The binder covers a patch of helices, loops and a short stretch of strand on bacterial holo-[acyl-carrier-protein] synthase, where aromatic side chains lie among charged ones. Every structure here is a prediction, and each verdict on binding is computed from those models rather than measured.

Target sequence: MILGLGIDLCDVRRMRRQLDNDPDGFAGAVFKPAEIAYCNSKHRPAEHFAARFAAKEAVVKALSAAGGEGSFWQDIEIIRTADGQPRVELGGRLRELADGLGAAGIHLSITHTDDMAAAVAVVEGAVEGPT

Starting nanobody (VHH): QVQLVETGGGLVQAGGSLRLSCAASGNISSISQMGWYRQAPGKQRELVAAILGSGITNYADSVQGRFTISRDNAKNAVYLQMNSLTPEDTAVYFCNALSRTGGAISLPDAYWGQGTQVTVSS

Predicted complex (target, then binder):
Amino acid sequence: MILGLGIDLCDVRRMRRQLDNDPDGFAGAVFKPAEIAYCNSKHRPAEHFAARFAAKEAVVKALSAAGGEGSFWQDIEIIRTADGQPRVELGGRLRELADGLGAAGIHLSITHTDDMAAAVAVVEGAVEGPT
Amino acid sequence: QVQLVETGGGLVQAGGSLRLSCAASGNISSISQMGWYRQAPGKQRELVAAILGSGITNYADSVQGRFTISRDNAKNAVYLQMNSLTPEDTAVYFCNALSRTGGAISLPDAYWGQGTQVTVSS
């Protein structure tokens, strides 16, 4: 069953400005090292950073409003699988919240244009959950 | 606008302790997270410790159990108690604040102090 759903948008142009204005610090404050390396390997890094930020925010919303404000962005890592689909790995308090809710999986869908990134997150529970 | 001022760096022998302080001023009502990052010569800036307004903390693995971050919300200050220091802890330490304004499409603003040097000699 679905335990939660979240959606978020991130402005690519604003992301590009943040990255350009603070090249030594901003990315490390929000993203994990593997995410930074992945995004910087891309032709247009800002689009990929924006997509990952939207995904992090979508996941937070899917786990609850209380979890959203009580969480570190670095506790959410967006990973590219071998088949190219995005996955999320949670750390810290967010992992504990997801485990406590009985989450069996978190599914992501991500897209972007030159100007905007969007992400949707679905938290799925086990079929045998309460009615 | 948020300004961050660090104090407490310096030279210390291996095994010693230091306490860093960072005070925030300016438009501080939107600060959601404060923390410490460090950068050694030739390396990337890395997280050391962070703390939310709720008091929830996050530590780098390399400092877990040796460093303690704390926050005084009344003074808008954070502190980093660094114990059992080793030469590998030598770096410039930066105070960081993330502020969050607006809705789902707003990015956080990141603010940094000027940095304070910590040198651990063997």

Numbering runs sequentially along each chain, not by an antibody scheme. Each step mutates the running best, initially the starting nanobody, and is compared with it.

## Step 1

What happens to predicted affinity when Pro108Arg is introduced into the binder's CDR3?

Result: It falls sharply. Pro108 rests against the target's Phe53 and Trp73, with a backbone hydrogen bond to Gln18. Arginine trades these for a salt bridge with the target's Glu57, the pose shifts, and neighbouring CDR3 contacts break. A compact ring appears to suit this aromatic site better than a long, charged chain.

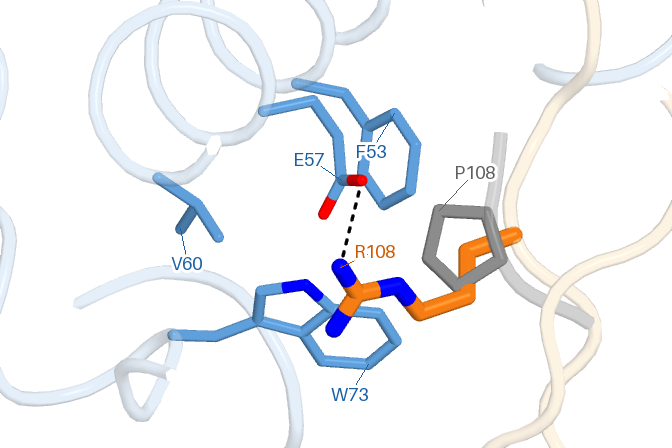
Pro108Arg near the target's Phe53, Glu57 and Trp73, with the old binder laid onto the new pose, the old side chain gray, the new one orange and target residues blue. Only one of the repeated predictions is pictured each time, with dashes for its possible hydrogen bonds; the text counts only contacts that most of the models share.

## Step 2

True or false: Asn96His with Arg100His, both in CDR3, would boost predicted affinity.

Result: False; it goes down. Position 96 only grazes the target's Ala29 either way. His100 still touches the target's Trp73 but loses arginine's salt bridge to Glu57. Histidine is shorter and mostly uncharged, a plausible cause, though the mutations are not separated.

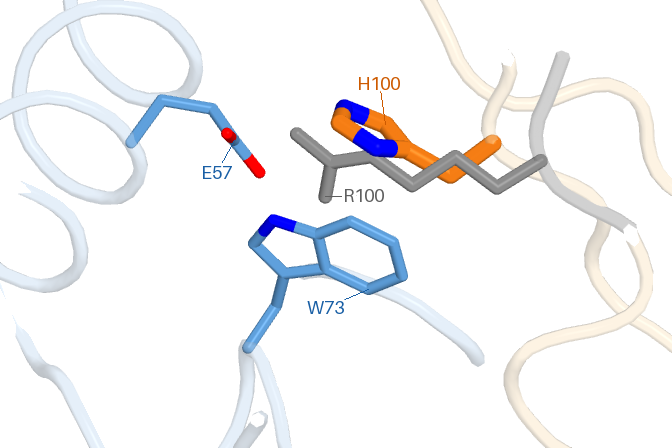
Arg100His beside the target's Glu57 and Trp73.

## Step 3

In the model, does Gln33Arg in CDR1 with Asp109Glu in CDR3 undermine what the running best does well?

Result: Yes, predicted binding suffers badly. Arg33 keeps glutamine's contact with the target's Phe72 and adds a hydrogen bond to the Ala29 backbone. The longer Glu109 loses aspartate's hydrogen bond to the target's Gln18. These changes alone hardly explain so large a drop.

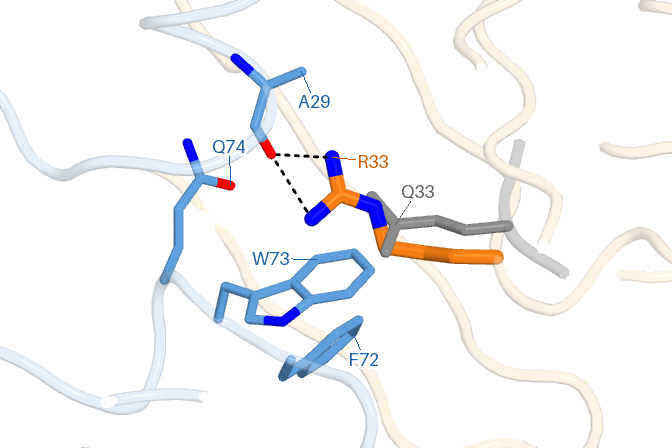
Gln33Arg among the target's Ala29, Phe72, Trp73 and Gln74.

## Step 4

Does Ile105Lys with Leu107Gln, both in CDR3, leave predicted binding unchanged?

Result: Yes, roughly. Lys105 retains the contact with the target's Leu9, reaches Met116 and forms a salt bridge with Asp11. Gln107 hydrogen-bonds to the target's Arg14 but gives up leucine's contacts with Cys10, Met15 and Phe53. Polar gains may offset lost packing. The starting design remains the running best.

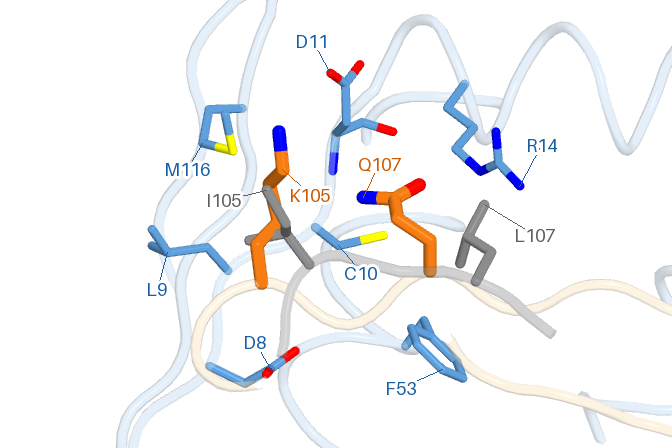
Ile105Lys and Leu107Gln near the target's Leu9, Asp11, Arg14 and Phe53.

## Step 5

What happens to predicted affinity when Ile105Gly is introduced alone?

Result: It rises, and this design becomes the running best. Isoleucine's contact with the target's Leu9 disappears, and the glycine backbone hydrogen-bonds to Glu57. Glycine can adopt backbone angles that other residues resist, which may let CDR3 settle more comfortably.

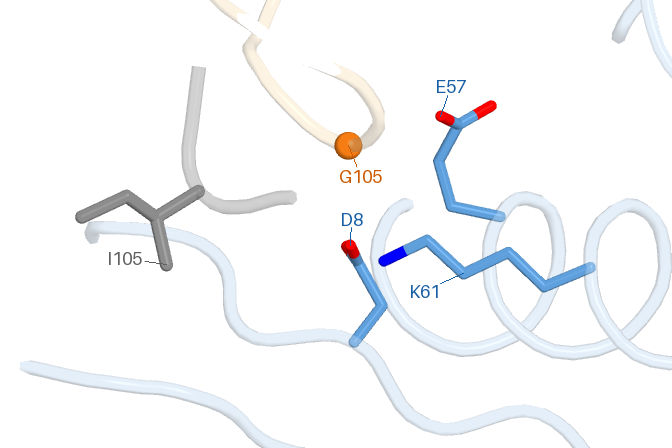
Ile105Gly near the target's Asp8, Glu57 and Lys61, with the old binder laid onto the new pose.

## Step 6

True or false: Ile51Leu with Thr57Lys, both in CDR2, would boost predicted affinity.

Result: False; it drops. Both positions only skim the target's Phe72 before and after, and Lys57 also brushes Arg93. New contacts appear elsewhere, so the contacts do not explain the decline. Removing β-branched residues, which favor extended backbones, might unsettle CDR2.

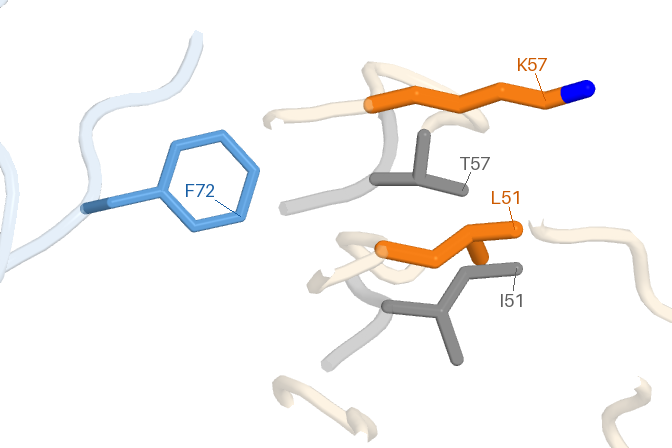
Ile51Leu and Thr57Lys beside the target's Phe72.

## Step 7

Is Ser106Lys with Asp109Arg, both in CDR3, predicted to undermine the running best?

Result: Yes, it weakens the computed binding. In the running best, Asp109 forms a salt bridge with the target's Arg14 as well as its hydrogen bond to Gln18. Arginine loses both, while Lys106, like serine, makes only glancing contact. The binder's Gly105 also lets go of Glu57. Added positive charge near Arg14 is probably unwelcome.

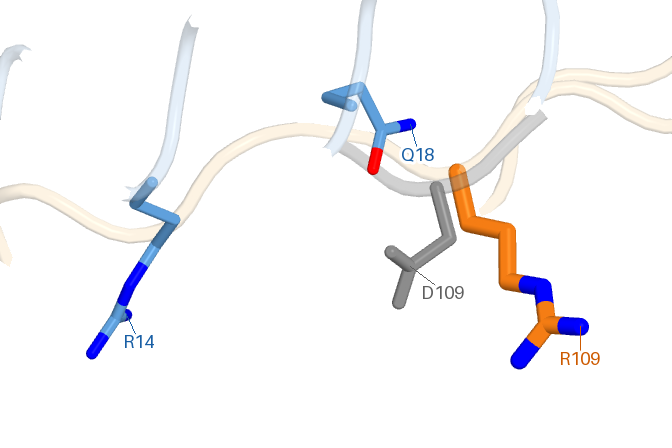
Asp109Arg beside the target's Arg14 and Gln18.

## Step 8

Does Gly105Leu with Pro108His leave modelled binding unchanged?

Result: No, it goes down steeply. Leu105 reaches the target's Leu9 and Arg14 but loses the backbone bond to Glu57. His108 keeps only Trp73 of proline's target partners, dropping Phe53 and Gln18. Either mutation could contribute, though step 1 makes the missing proline a strong suspect.

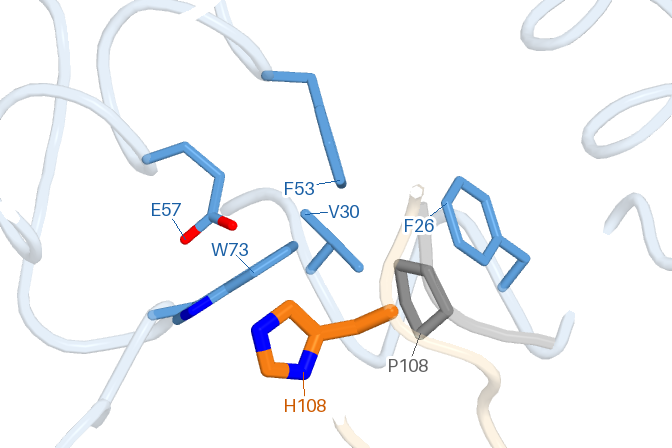
Pro108His among the target's Phe26, Phe53, Glu57 and Trp73.

## Step 9

What happens to predicted affinity with Ser32Val in CDR1 and Gly105Lys in CDR3?

Result: It falls. Position 32 stays at the fringe of the target's Trp73. Lys105 loses glycine's bond to the target's Glu57 and finds no stable partner. The salt bridge that lysine makes in step 4 does not recur, so it may depend on the surrounding loop.

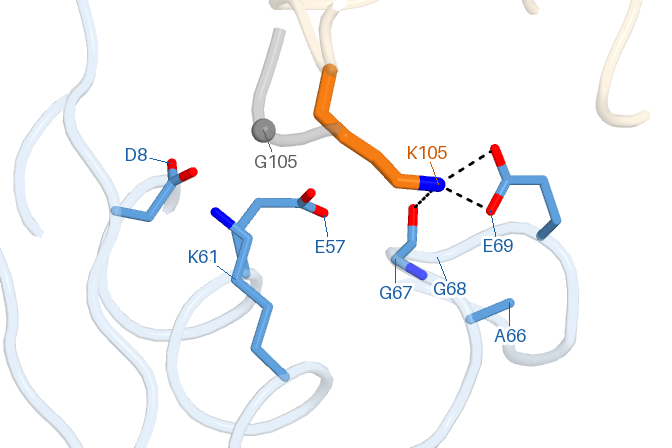
Gly105Lys near the target's Asp8, Glu57 and Lys61.

## Step 10

True or false: Arg100Phe would boost the binder's predicted affinity.

Result: False; it declines. The ring lies against the target's Phe53, Glu57 and Trp73, but arginine's salt bridge is gone, as is the bond from the binder's Gly105 to Glu57. Together with step 2, this suggests that extra packing cannot replace a positive charge beside that glutamate.

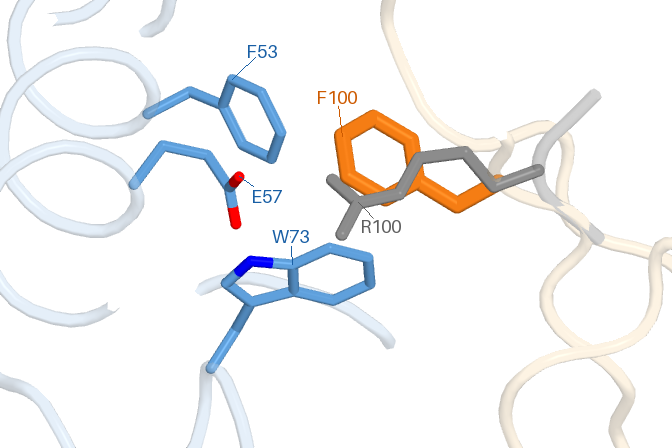
Arg100Phe against the target's Phe53, Glu57 and Trp73.

## Step 11

Does Asn58Ser in CDR2 with Asp109Glu undermine the running best's modelled hold on the target?

Result: Yes, the predicted hold weakens. Ser58 keeps the contact with the target's Phe72 and adds a hydrogen bond to Asp75. Glu109 preserves the negative charge yet loses aspartate's links to the target's Arg14 and Gln18. As in step 3, side-chain length seems to matter, though neither step isolates it.

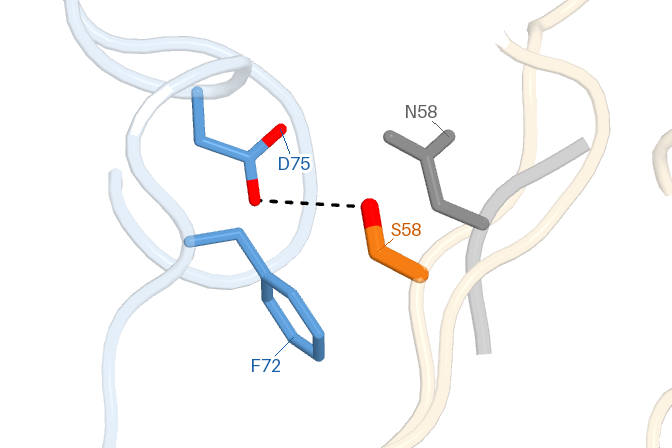
Asn58Ser beside the target's Phe72 and Asp75.

## Step 12

Does Leu52Tyr with Thr57Val, both in CDR2, leave predicted binding unchanged?

Result: No, it drops heavily. Tyr52 stays on the target's Ser71 but loses Phe72, and Val57 lacks even threonine's faint contact. The binder's Gln33, Ala50 and Asn58 also part from Phe72. The bulkier tyrosine may crowd the cradle around that ring, though valine could share the blame.

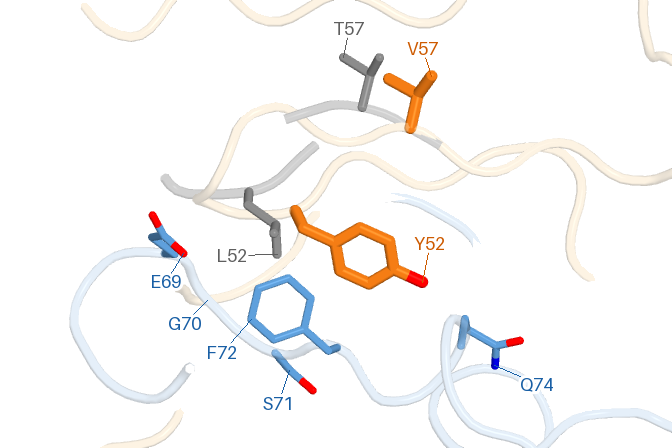
Leu52Tyr and Thr57Val near the target's Gly70, Ser71 and Phe72.

## Step 13

What happens to predicted affinity with Ser32Asn in CDR1 and Leu107Val in CDR3?

Result: It rises, and both mutations join Gly105 in the running best. Asn32, like serine, hardly reaches the target's Trp73. Val107 gives up the target's Cys10, keeps Arg14, Met15 and Phe53, and adds Gln18 and Phe26, while the binder's Ala110 also meets Phe26. The shorter side chain may seat the loop more snugly, but the pair is tested only together.

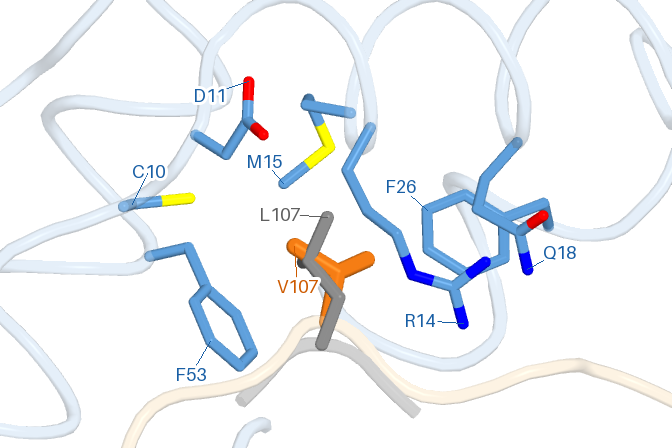
Leu107Val among the target's Arg14, Met15, Gln18, Phe26 and Phe53.

## Step 14

True or false: Ser54Asn with Ile56Leu, both in CDR2, would boost predicted affinity.

Result: False; it stays about level. Asn54 brushes the target's Glu69 and Gly70, where serine has no lasting contact, and Leu56 leans on Arg93 as isoleucine does. Little changes at this edge of the interface, and neither mutation is kept.

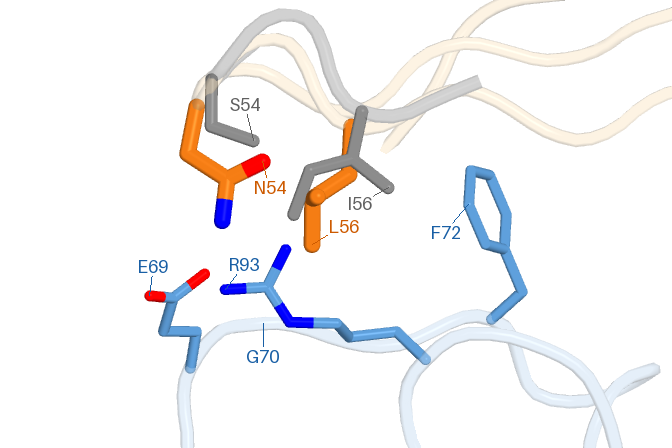
Ser54Asn and Ile56Leu near the target's Glu69, Gly70, Phe72 and Arg93.

## Step 15

Is Ile56Thr in CDR2 with Pro108Gly in CDR3 expected to undermine the running best?

Result: Yes, predicted binding is far weaker. Thr56 still meets the target's Arg93. Gly108 keeps the backbone bond to the target's Gln18 but has no side chain to offer Phe53 and Trp73. The binder's Val107 and Asp109 also lose their polar links to Arg14, suggesting that proline's rigidity organizes its neighbours.

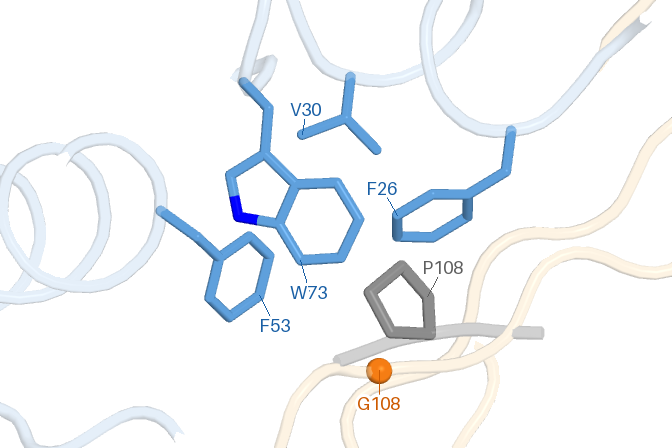
Pro108Gly near the target's Phe26, Val30, Phe53 and Trp73.

## Step 16

Does Ser106Ala with Val107Leu, both in CDR3, leave computed binding unchanged?

Result: No, it goes down. Position 106 remains marginal. Leu107 regains the target's Cys10 but loses Gln18, Phe26 and the backbone bond to Arg14, and the binder's Asp109 loses its salt bridge. This supports valine as the useful mutation in step 13, although Ser106Ala clouds the comparison.

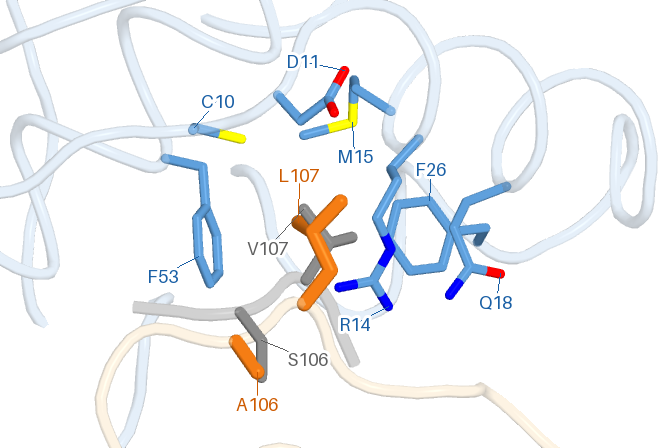
Ser106Ala and Val107Leu near the target's Cys10, Arg14, Gln18, Phe26 and Phe53.

## Step 17

What happens to predicted affinity when Ile56Gln and Thr57Leu are introduced into CDR2?

Result: It falls sharply. Gln56 keeps the contact with the target's Arg93, but Leu57 loses threonine's light touch on Phe72, and the binder's Gln33, Ala50 and Leu52 all leave that ring. The resemblance to step 12 hints that Thr57 supports the shape of CDR2, though it is never mutated alone.

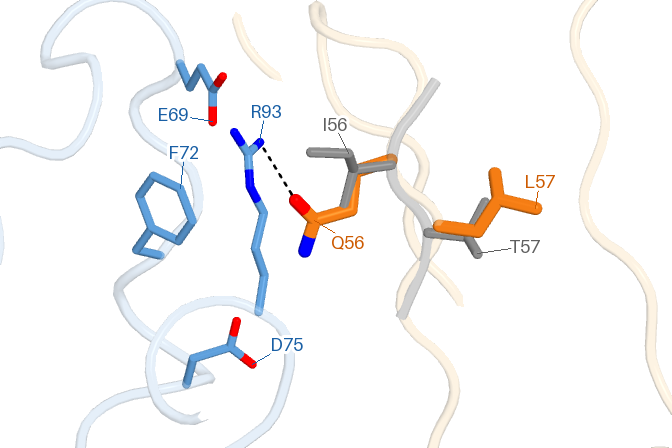
Ile56Gln and Thr57Leu near the target's Phe72, Asp75 and Arg93.

## Step 18

True or false: Ile56Leu alone would boost predicted affinity.

Result: False; it holds about steady, and the mutation is not kept. Leucine maintains the contact with the target's Arg93 and adds Phe72. As in step 14, this position seems to accept either of these similarly sized hydrophobic residues.

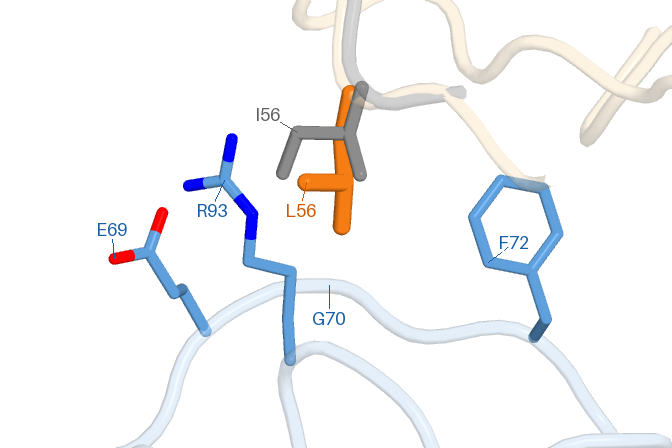
Ile56Leu beside the target's Phe72 and Arg93.

## What this target wants

The best design overall comes from step 13 and carries Ser32Asn, Ile105Gly and Leu107Val. It is predicted to bind better than the starting nanobody, with a confidently modelled interface.

Final sequence: QVQLVETGGGLVQAGGSLRLSCAASGNISSINQMGWYRQAPGKQRELVAAILGSGITNYADSVQGRFTISRDNAKNAVYLQMNSLTPEDTAVYFCNALSRTGGAGSVPDAYWGQGTQVTVSS

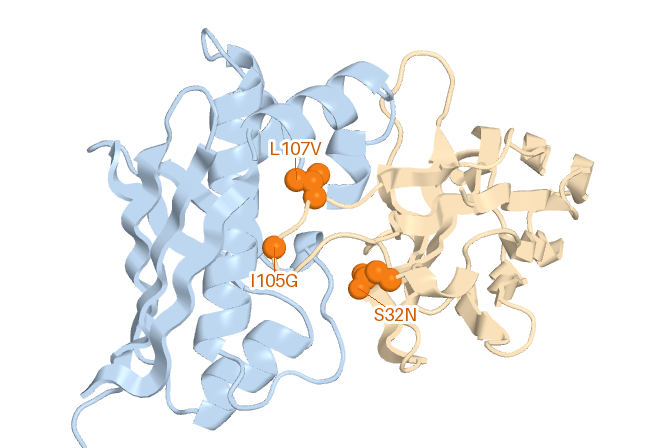
The whole final complex, with the target pale blue, the binder pale orange and the side chains that differ from the start as orange spheres.

The predictions favor a CDR3 with compact hydrophobic residues and well-placed charges. Binder position 108 suits proline, against the target's Phe53 and Trp73, and position 107 appears to suit valine, near Met15 and Phe26. Arginine is favored at 100, pairing with the target's Glu57, and aspartate at 109, pairing with Arg14 and Gln18. Glycine fares best at 105, perhaps through flexibility, since its bond to Glu57 is not a steady feature of the final model.

The target's Phe72 is a second anchor, cradled by the binder's Gln33, Ala50, Leu52 and Asn58, with isoleucine or leucine acceptable at nearby position 56. The framework's Tyr37 and Trp112, never mutated here, cover the target's Ala29.

The predictions argue against replacing the binder's Pro108 or removing the charge at 100. On evidence from paired mutations, they also discourage lengthening or reversing the charge of Asp109, enlarging Leu52 and replacing Thr57. A new contact seems a poor trade whenever it disturbs the aromatic packing or salt bridges already in place.